# Swaps in a nanobody against a Larkinella HTH LytTR-type domain-containing protein

The nanobody covered a patch of short helices, loops and a strand on an HTH LytTR-type domain-containing protein from Larkinella. This surface mixed aromatic rings, charged side chains and exposed backbone.

Target: MESTLVTHLSGWGNYTRIHYADGKEKVVCRTLKRALAKTPFSHFIRIHRKTAVNPFFVARIRWPANAQAGSARCIIKGSASPGGQSLTVSRRRIALVRRQFDQYHHVADGHS

Starting nanobody: QVQLVESGGGLVQAGGSLRLACIASGRISSNSGMAWFRQAPGKEREFVAAIIRGDAVIYYGESVKGRFTISRDNAKNTVYLQMNRLKPEDTAVYFCAALGLRYDSDSETKLVYFWGQGTQVTVSS

Here is the predicted structure of the unmutated complex.
């Protein structure tokens, strides 16, 4: 597993926790917004007020049945969590997050 | 169907340079994320570098920062990896990958990778 890669960021106040694929963590003194403004995290997708994910570590996203059914779930891969880790996509961000992931190539497996 | 073909691998002395190319055949959006991974014998596949859509967002694995450069020529559907100051520990099969989405249902989206067959890079000491 890529032990030097970051899977997601979690923020609180003026601090951001950096979560690595091997399960290690590092805390930096900057807001999540500032961390996302520059490399190496500028490609991360903010899914919650306090959470941003590396799209290369997202395995799947489970969308709610309708707007009132609750938040979406973002499942990420990592060596420390063999079954993956489930992170909340806040209800207000669902439409934006869906559009951000739609930037990637779309392939309809099994339809061709 | 998307196919990725890597080229440019080979044998090189430590300190030397190689340039890998990954040519995509089929229809890949110029906005698709493209990446390089590598796998050494007996080890799991390791992230090397990625380039994300037209913002030219570039991300490197820590072990290759400052030595490797990823670039993209969208007109040729080609992604390059310039590898400088190569070390024996860079020896691996290098794989090109494209990141895509698969919509399994209205309730679930999966992220998938399309992988090339790999090109061997061997760095002698």
């Amino acid at each position: 597993m890529e032990s030097t890669l970051v899977t997601h960021l979690s923020g609180w106040g003026n601090y951001t926790r950096i979560h690595y694929a091997d399960g290690k963590e590092k805390v930096v003194c900057r807001t999540l917004k500032r961390a996302l403004a520059k490399t190496p995290f500028s490609h991360f997708i903010r899914i919650h007020r306090k959470t941003a994910v590396n799209p290369f570590f997202v395995a799947r996203i489970r969308w709610p049945a309708n707007a009132q059914a609750g938040s979406a779930r973002c499942i990420i891969k990592g060596s420390a969590s063999p079954g993956g880790q489930s992170l909340t996509v806040s209800r207000r961000r669902i439409a934006l997050v869906r559009r951000q992931f739609d930037q990637y190539h779309h392939v309809a497996d099994g339809h061709s | 169907q998307v196919q990725l073909v890597e080229s440019g691998g080979g044998l090189v002395q430590a300190g030397g340079s190689l340039r890998l190319a990954c040519i995509a055949s089929g229809r890949i959006s110029s906005n698709s994320g493209m990446a390089w991974f590598r796998q050494a014998p007996g080890k799991e596949r390791e992230f090397v570098a990625a380039i994300i859509r037209g913002d030219a967002v570039i991300y490197y694995g820590e072990s290759v920062k400052g030595r490797f450069t990823i670039s993209r020529d969208n007109a040729k559907n080609t992604v390059y990896l310039q590898m400088n100051r190569l070390k024996p520990e860079d020896t691996a099969v290098y794989f090109c990958a494209a990141l895509g989405l698969r919509y399994d249902s209205d309730s679930e989206t999966k992220l998938v990778y399309f992988w090339g067959q790999g090109t061997q890079v061997t760095v002698s000491s």

Every binding verdict here came from a prediction of the interface, so structures and outcomes alike were computed, not measured. Each mutant was built on and compared with the reference, the best design so far. Numbering is sequential along each chain, and all swaps were in the binder's recognition loops, the CDRs.

## Leucines in place of Lys110 and Phe114

In CDR3, Lys110 lay against the target's like-charged Arg60, and Phe114 against its Val107. The pair of swaps was predicted to be harmful. No reliable pose emerged, so contacts could not explain why.

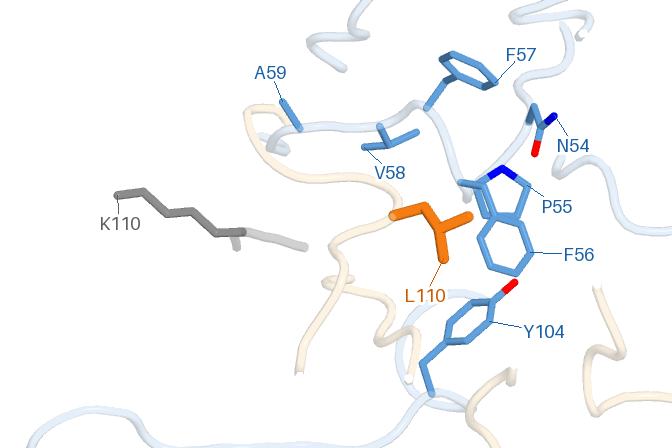
Leucine (orange) in place of Lys110 (gray), overlaid on the reference pose, with target Phe56, Val58 and Ala59 (blue). Dashes in these pictures mark polar contacts in a single prediction; some don't hold up in repeat predictions, and the text doesn't count them.

## Isoleucine in place of Leu101, asparagine in place of Arg102

CDR3's Leu101 rested on target Phe101, while Arg102 grazed target Asp109. Predicted binding was essentially unchanged, and the reference stayed. Isoleucine kept the ring contact. The pose shifted, gaining a salt bridge to target Glu2 but losing a hydrogen bond to target Gln103, perhaps an even trade.

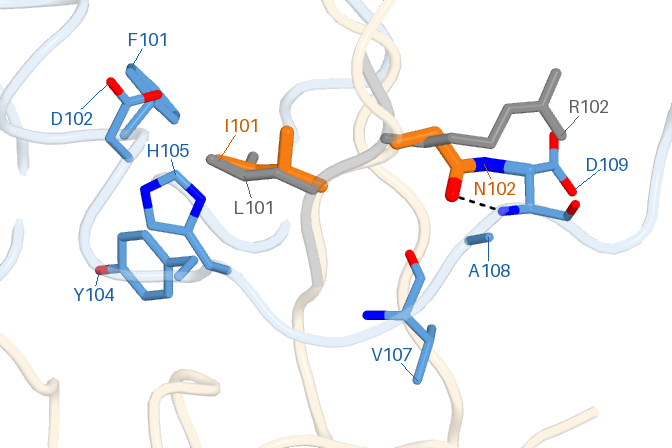
Isoleucine and asparagine in place of Leu101 and Arg102, near target Phe101 and Asp109.

## Arginine in place of Leu99, leucine in place of Asp104

Within CDR3, Leu99 touched target Phe56 and Tyr104; Asp104 had no steady partner. Predicted binding was greatly improved, and this mutant became the reference.

In a shifted pose, Arg99 hydrogen-bonded to the backbone of target Pro55, Phe56 and Val58 while still touching Tyr104. Leu104 made no lasting contact. Arginine can donate hydrogen bonds to several carbonyls at once, a plausible advantage here, although neither swap was tested alone.

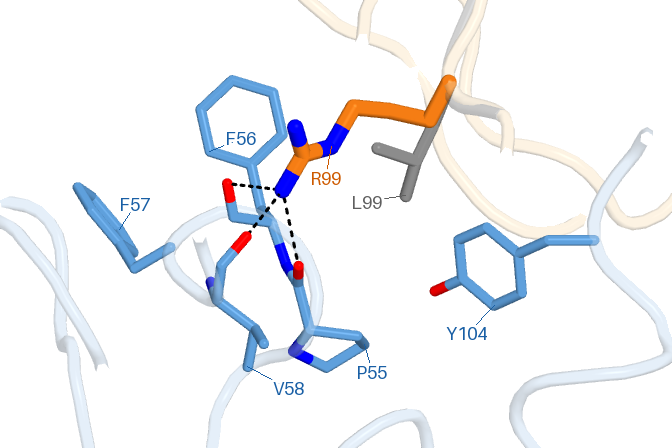
Arginine in place of Leu99, with target Pro55, Phe56, Val58 and Tyr104.

## Phenylalanine in place of Tyr103, isoleucine in place of Leu111

CDR3's Tyr103 hydrogen-bonded to target Asp102 and His106, and Leu111 nestled among target Val58, Ala59, Phe101 and Tyr104. The mutant underperformed in silico. Phe103, lacking the hydroxyl, lost both bonds, while Ile111 lost its aromatic contacts in this model. The missing hydroxyl was a plausible cost, but the swaps were not separated.

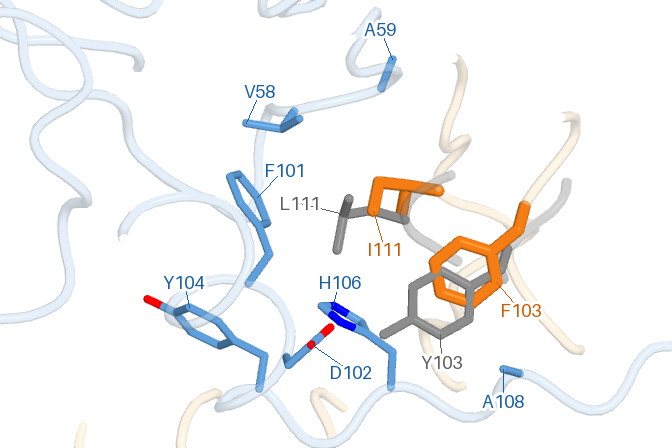
Isoleucine and phenylalanine in place of Leu111 and Tyr103, near target Val58, Asp102 and His106.

## Phenylalanine in place of Ser29, arginine in place of Ser32, tyrosine in place of Phe114

Both CDR1 serines brushed target His105, and CDR3's Phe114 lay against target His105 and Val107. The combination was computed to be unfavorable. Phe29 reached target His106 and Arg32 bonded to nearby backbone, but Tyr114 left His105, and the binder's Arg99 and Leu101 lost aromatic packing. The new contacts may have displaced more useful ones.

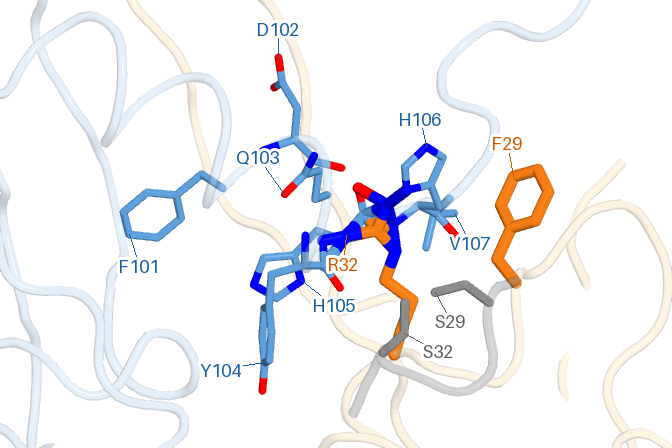
Arginine and phenylalanine in place of Ser32 and Ser29, beside target Tyr104, His105 and His106.

## Phenylalanine in place of Val57, threonine in place of Tyr59, leucine in place of Tyr103

In CDR2, Val57 touched target His43, and Tyr59 hydrogen-bonded to it and target Asn54. CDR3's Tyr103 bonded to target Asp102 and His106. Predicted binding was reduced. Phe57 added contact with target Pro40, but Thr59 and Leu103 made none of the tyrosines' hydrogen bonds, a loss that extra packing apparently could not repay.

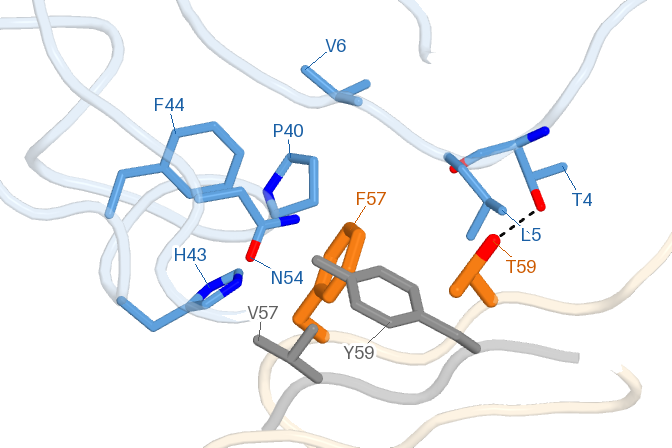
Threonine and phenylalanine in place of Tyr59 and Val57, near target Pro40, His43 and Asn54.

## Proline in place of Arg102, tyrosines in place of Leu111 and Phe114

Along CDR3, Arg102 met target Asp109, Leu111 sat among target Val58, Ala59, Phe101 and Tyr104, and Phe114 covered target His105 and Val107. In silico, this mutant underperformed the reference. The pose moved: Tyr111 bonded to target His105 but left Phe101 and Tyr104, and Tyr114 found no steady partner. Tyrosine may have been too bulky or polar for leucine's niche.

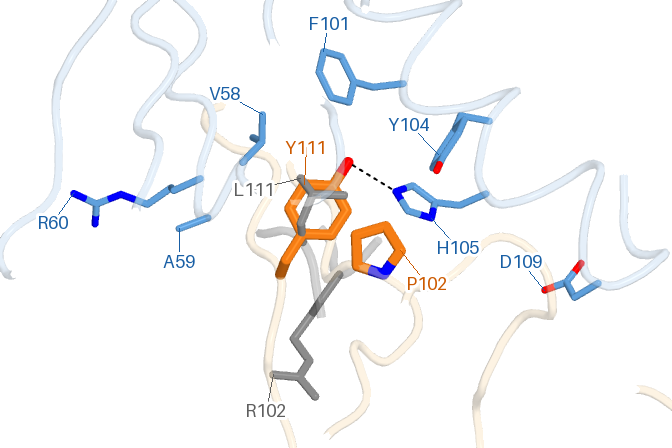
Tyrosine and proline in place of Leu111 and Arg102, with target Val58, Ala59, His105 and Asp109.

## Alanine in place of Tyr59, aspartate in place of Gly100, isoleucine in place of Tyr103

CDR2's Tyr59 bonded to target His43 and Asn54. In CDR3, Tyr103 bonded to target Asp102 and His106, while Gly100 skimmed target His105 and Val107. These swaps were predicted to be very harmful, and no dependable pose was found. Removing both tyrosines while adding charge where there had been no side chain was a possible cause.

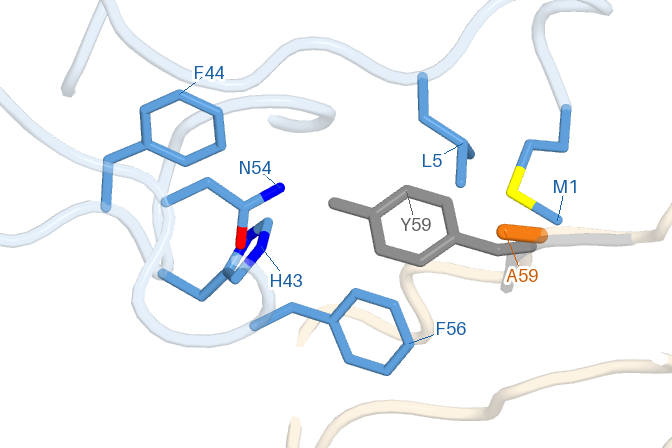
Alanine in place of Tyr59, overlaid on the reference pose, with target His43, Asn54 and Phe56.

## Glutamine in place of Leu101, threonine in place of Ser107, proline in place of Leu111

Both CDR3 leucines touched target Phe101 and Tyr104. The backbones of Ser107 and Leu111 paired with target Trp63 and Ala59, respectively. Predicted binding was sharply reduced, with no trustworthy pose to inspect. Proline lacks the amide hydrogen used in strand pairing, and glutamine is polar, so either could have disrupted this hydrophobic region.

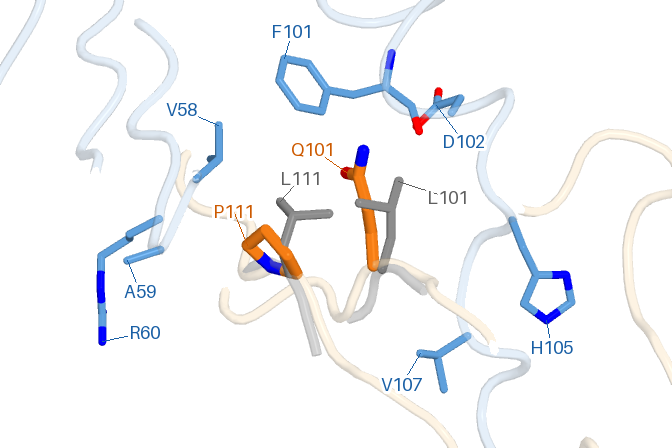
Glutamine and proline in place of Leu101 and Leu111, with target Val58, Ala59 and Phe101.

## Leucine in place of Ile52, glutamate in place of Lys110

CDR2's Ile52 leaned on target Phe56, and CDR3's Lys110 grazed target Ala59 and Arg60. The pair was computed to be favorable and was carried forward into a new reference. Leu52 kept the ring contact, while Glu110 formed a salt bridge with target Arg60. Offering that arginine an opposite charge was the likelier explanation, though the leucine may have contributed.

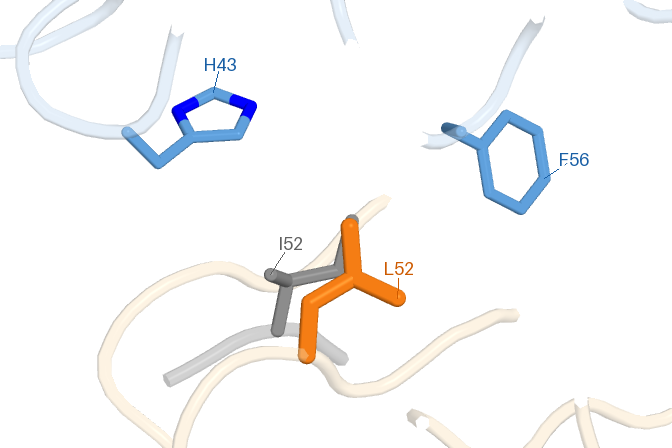
Leucine in place of Ile52, near target His43 and Phe56.

## Lysine in place of Arg99, leucine in place of Tyr103, proline in place of Ser107

In CDR3, Arg99 held the backbone of target Pro55, Phe56 and Val58, Tyr103 bonded to target Asp102 and His106, and Ser107 paired with target Trp63. The mutant underperformed badly in silico. Pro107 kept that pairing in a shifted pose, but Lys99 missed target Pro55 and Leu103 lost both tyrosine bonds. The thinner hydrogen-bond network probably mattered.

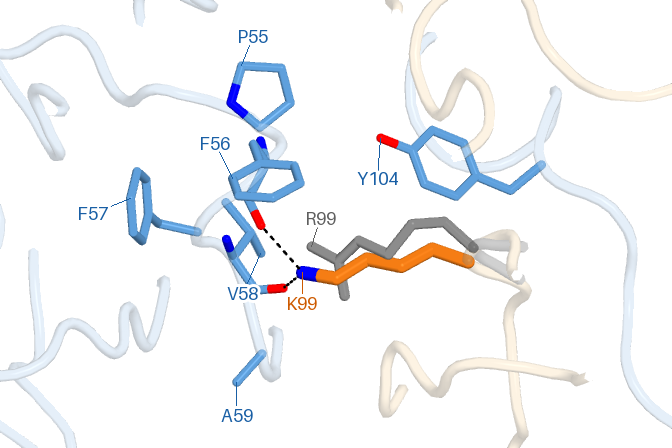
Lysine in place of Arg99, with target Pro55, Phe56, Val58 and Tyr104.

## Proline in place of Asn31, leucine in place of Tyr59, isoleucine in place of Leu101

CDR1's Asn31 bonded to target Gln103, and CDR2's Tyr59 to target His43 and Asn54. CDR3's Leu101 touched target Phe101 and His106. Together, the swaps were predicted to be harmful. Pro31 and Leu59 offered packing without hydrogen bonds, and Ile101 traded target Phe101 for Tyr104. Any of these losses might have been responsible.

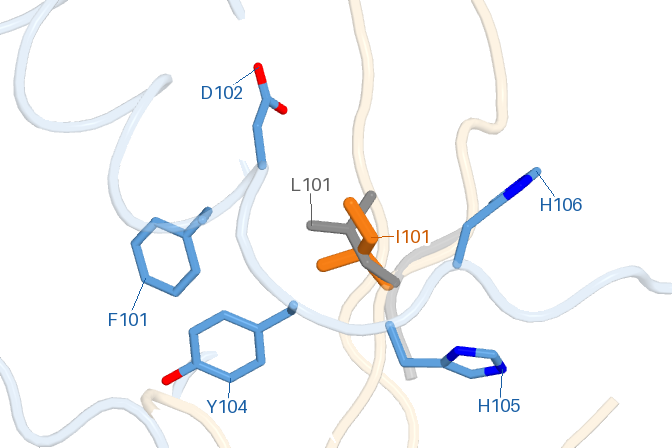
Isoleucine in place of Leu101, near target Phe101, Tyr104 and His106.

## Tryptophan in place of Leu101, glutamate in place of Ser107

Besides touching target Phe101 and His106, CDR3's Leu101 paired its backbone with target His105 and Val107, as Ser107 did with target Trp63. This combination was computed to be strongly unfavorable. Glu107 preserved its pairing, whereas Trp101 packed broadly but lost both backbone bonds. The large ring may have pushed the two loops out of register.

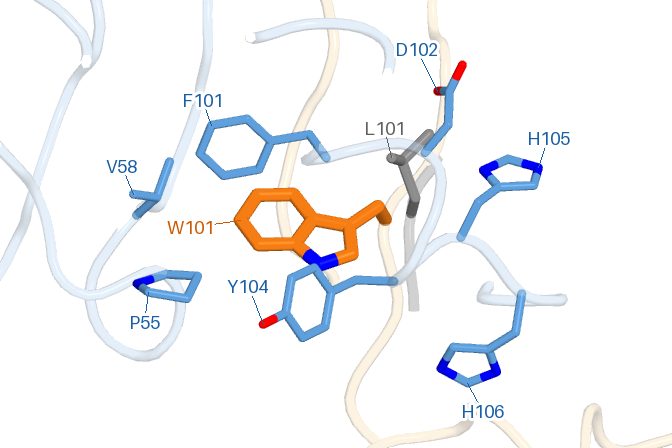
Tryptophan in place of Leu101, among target Val58, Phe101, Tyr104 and His105.

## Glutamate in place of Arg27, tryptophan in place of Ser107

CDR1's Arg27 only brushed target His105, and CDR3's Ser107 held target Trp63 through its backbone. The swaps were predicted to be harmless but brought no clear gain, so the reference stood. Glu27 remained peripheral, and Trp107 kept the backbone bond while touching target Ala65. A contact made through the main chain probably left some freedom in the side chain.

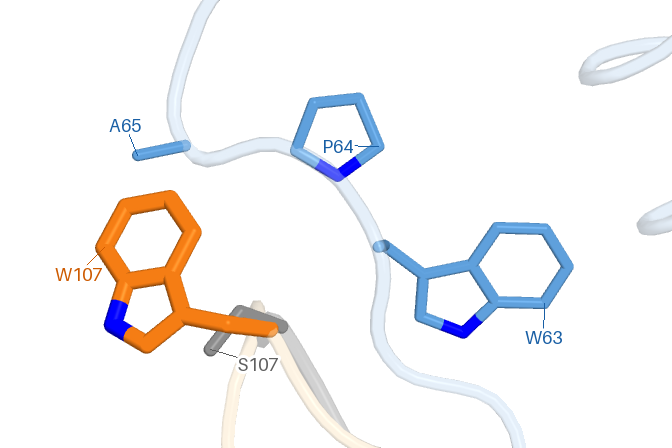
Tryptophan in place of Ser107, beside target Trp63, Pro64 and Ala65.

## Isoleucine in place of Leu101, leucine in place of Tyr113

Within CDR3, Leu101 lay against target Phe101 and His106, and Tyr113 lightly touched target Phe56. Predicted binding was greatly reduced. Ile101 retained its backbone bonds but moved onto target Tyr104, Leu113 had no lasting partner, and the binder's Tyr59 left target Phe56. Since isoleucine at 101 had been tolerated in an earlier background, losing Tyr113 may have mattered, but the contacts did not explain so large a drop.

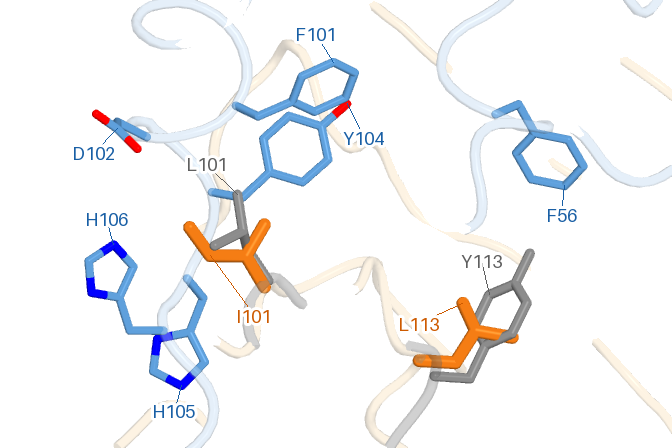
Isoleucine and leucine in place of Leu101 and Tyr113, with target Phe56, Phe101 and Tyr104.

## Leucine in place of Arg27, histidine in place of Ser32

In CDR1, Arg27 skimmed target His105, whose backbone hydrogen-bonded to Ser32. The result was computed to be unfavorable. Leu27 settled against target His105, but His32 made no steady contact, and the binder's Ser29 and Asn31 lost their bonds to target Gln103. As the earlier arginine at 32 also suggested, this loop may have fitted best with a small residue there.

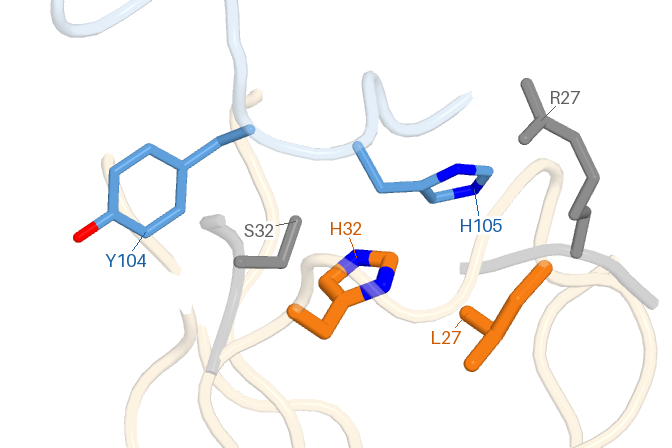
Histidine and leucine in place of Ser32 and Arg27, near target Tyr104 and His105.

## Proline in place of Gly33, threonine in place of Ser107, isoleucine in place of Leu111

CDR1's Gly33 had no regular target partner. In CDR3, Ser107 paired with target Trp63, and Leu111 sat among target Val58, Ala59, Phe101 and Tyr104. This mutant outperformed the reference in silico and replaced it.

Pro33 met target Tyr104, Thr107 added target Ala65, and Ile111 kept leucine's contacts while reaching target Ile61. Fuller packing, and perhaps a stiffer CDR1, seemed to outweigh Arg99's lost bond to target Pro55. Thr107 and Ile111 had each appeared in poorer mutants, and no single swap could be credited.

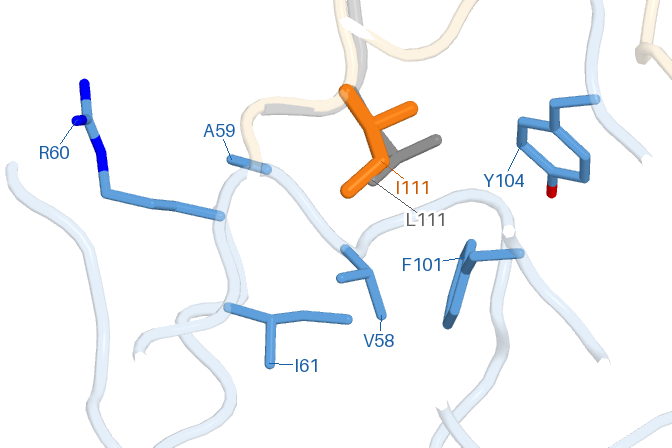
Isoleucine in place of Leu111, among target Val58, Ala59, Ile61, Phe101 and Tyr104.

## Aspartate in place of Glu108, phenylalanine in place of Tyr113

CDR3's Glu108 formed salt bridges with target Arg60 and Arg62, while Tyr113 grazed target Phe56. Predicted binding was about the same, and neither swap was kept. The shorter Asp108 reached only Arg60, and the binder's Glu110 lost its bridge, but Phe113 rested on target Met1 and Phe56. Added packing may have balanced the lost charge pairs.

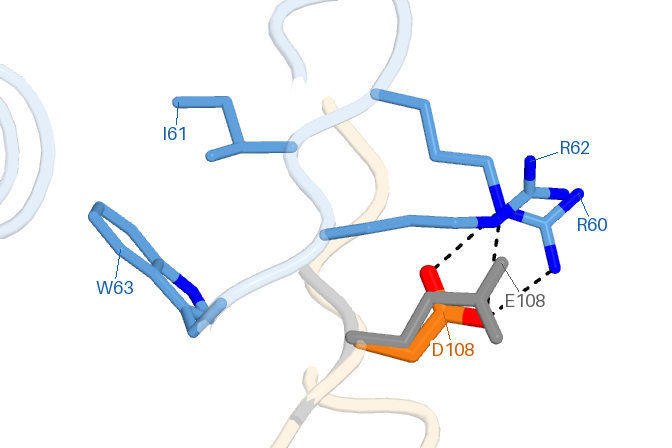
Aspartate in place of Glu108, near target Arg60 and Arg62.

## The final design and what the target wants

The best design overall carried Pro33, Leu52, Arg99, Leu104, Thr107, Glu110 and Ile111, and its predicted binding was greatly improved over the start.

Final nanobody: QVQLVESGGGLVQAGGSLRLACIASGRISSNSPMAWFRQAPGKEREFVAAILRGDAVIYYGESVKGRFTISRDNAKNTVYLQMNRLKPEDTAVYFCAARGLRYLSDTETEIVYFWGQGTQVTVSS

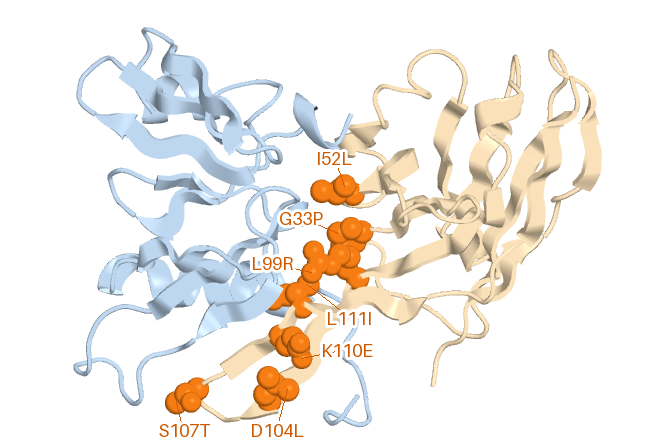
The final complex, with the target pale blue, the binder pale orange and the side chains that differ from the start as orange spheres.

The predictions favored a CDR3 that paired its backbone with the target at Ala59, Ile61 and Trp63, and again at His105 and Val107. On that frame, they favored arginine at binder position 99 for exposed target backbone, and acidic residues at 108 and 110 facing target Arg60 and Arg62. Leucine at 101 and leucine or isoleucine at 111 suited the hydrophobic patch around target Phe101.

The preferred models also kept tyrosine at binder position 59, bonding to target His43 and Asn54, and at 103, bonding to target Asp102. Nonpolar binder residues at 47, 50 and 52 covered target Phe56, while Ser32, Pro33 and Phe114 lined the target loop from Tyr104 to Val107.

The predictions argued against replacing either of those tyrosines or Phe114, enlarging Ser32, putting bulky rings or polar groups at 101 or 111, or placing proline at 111 or leucine at 113. Every mutant combined swaps, so each of these preferences remained an inference.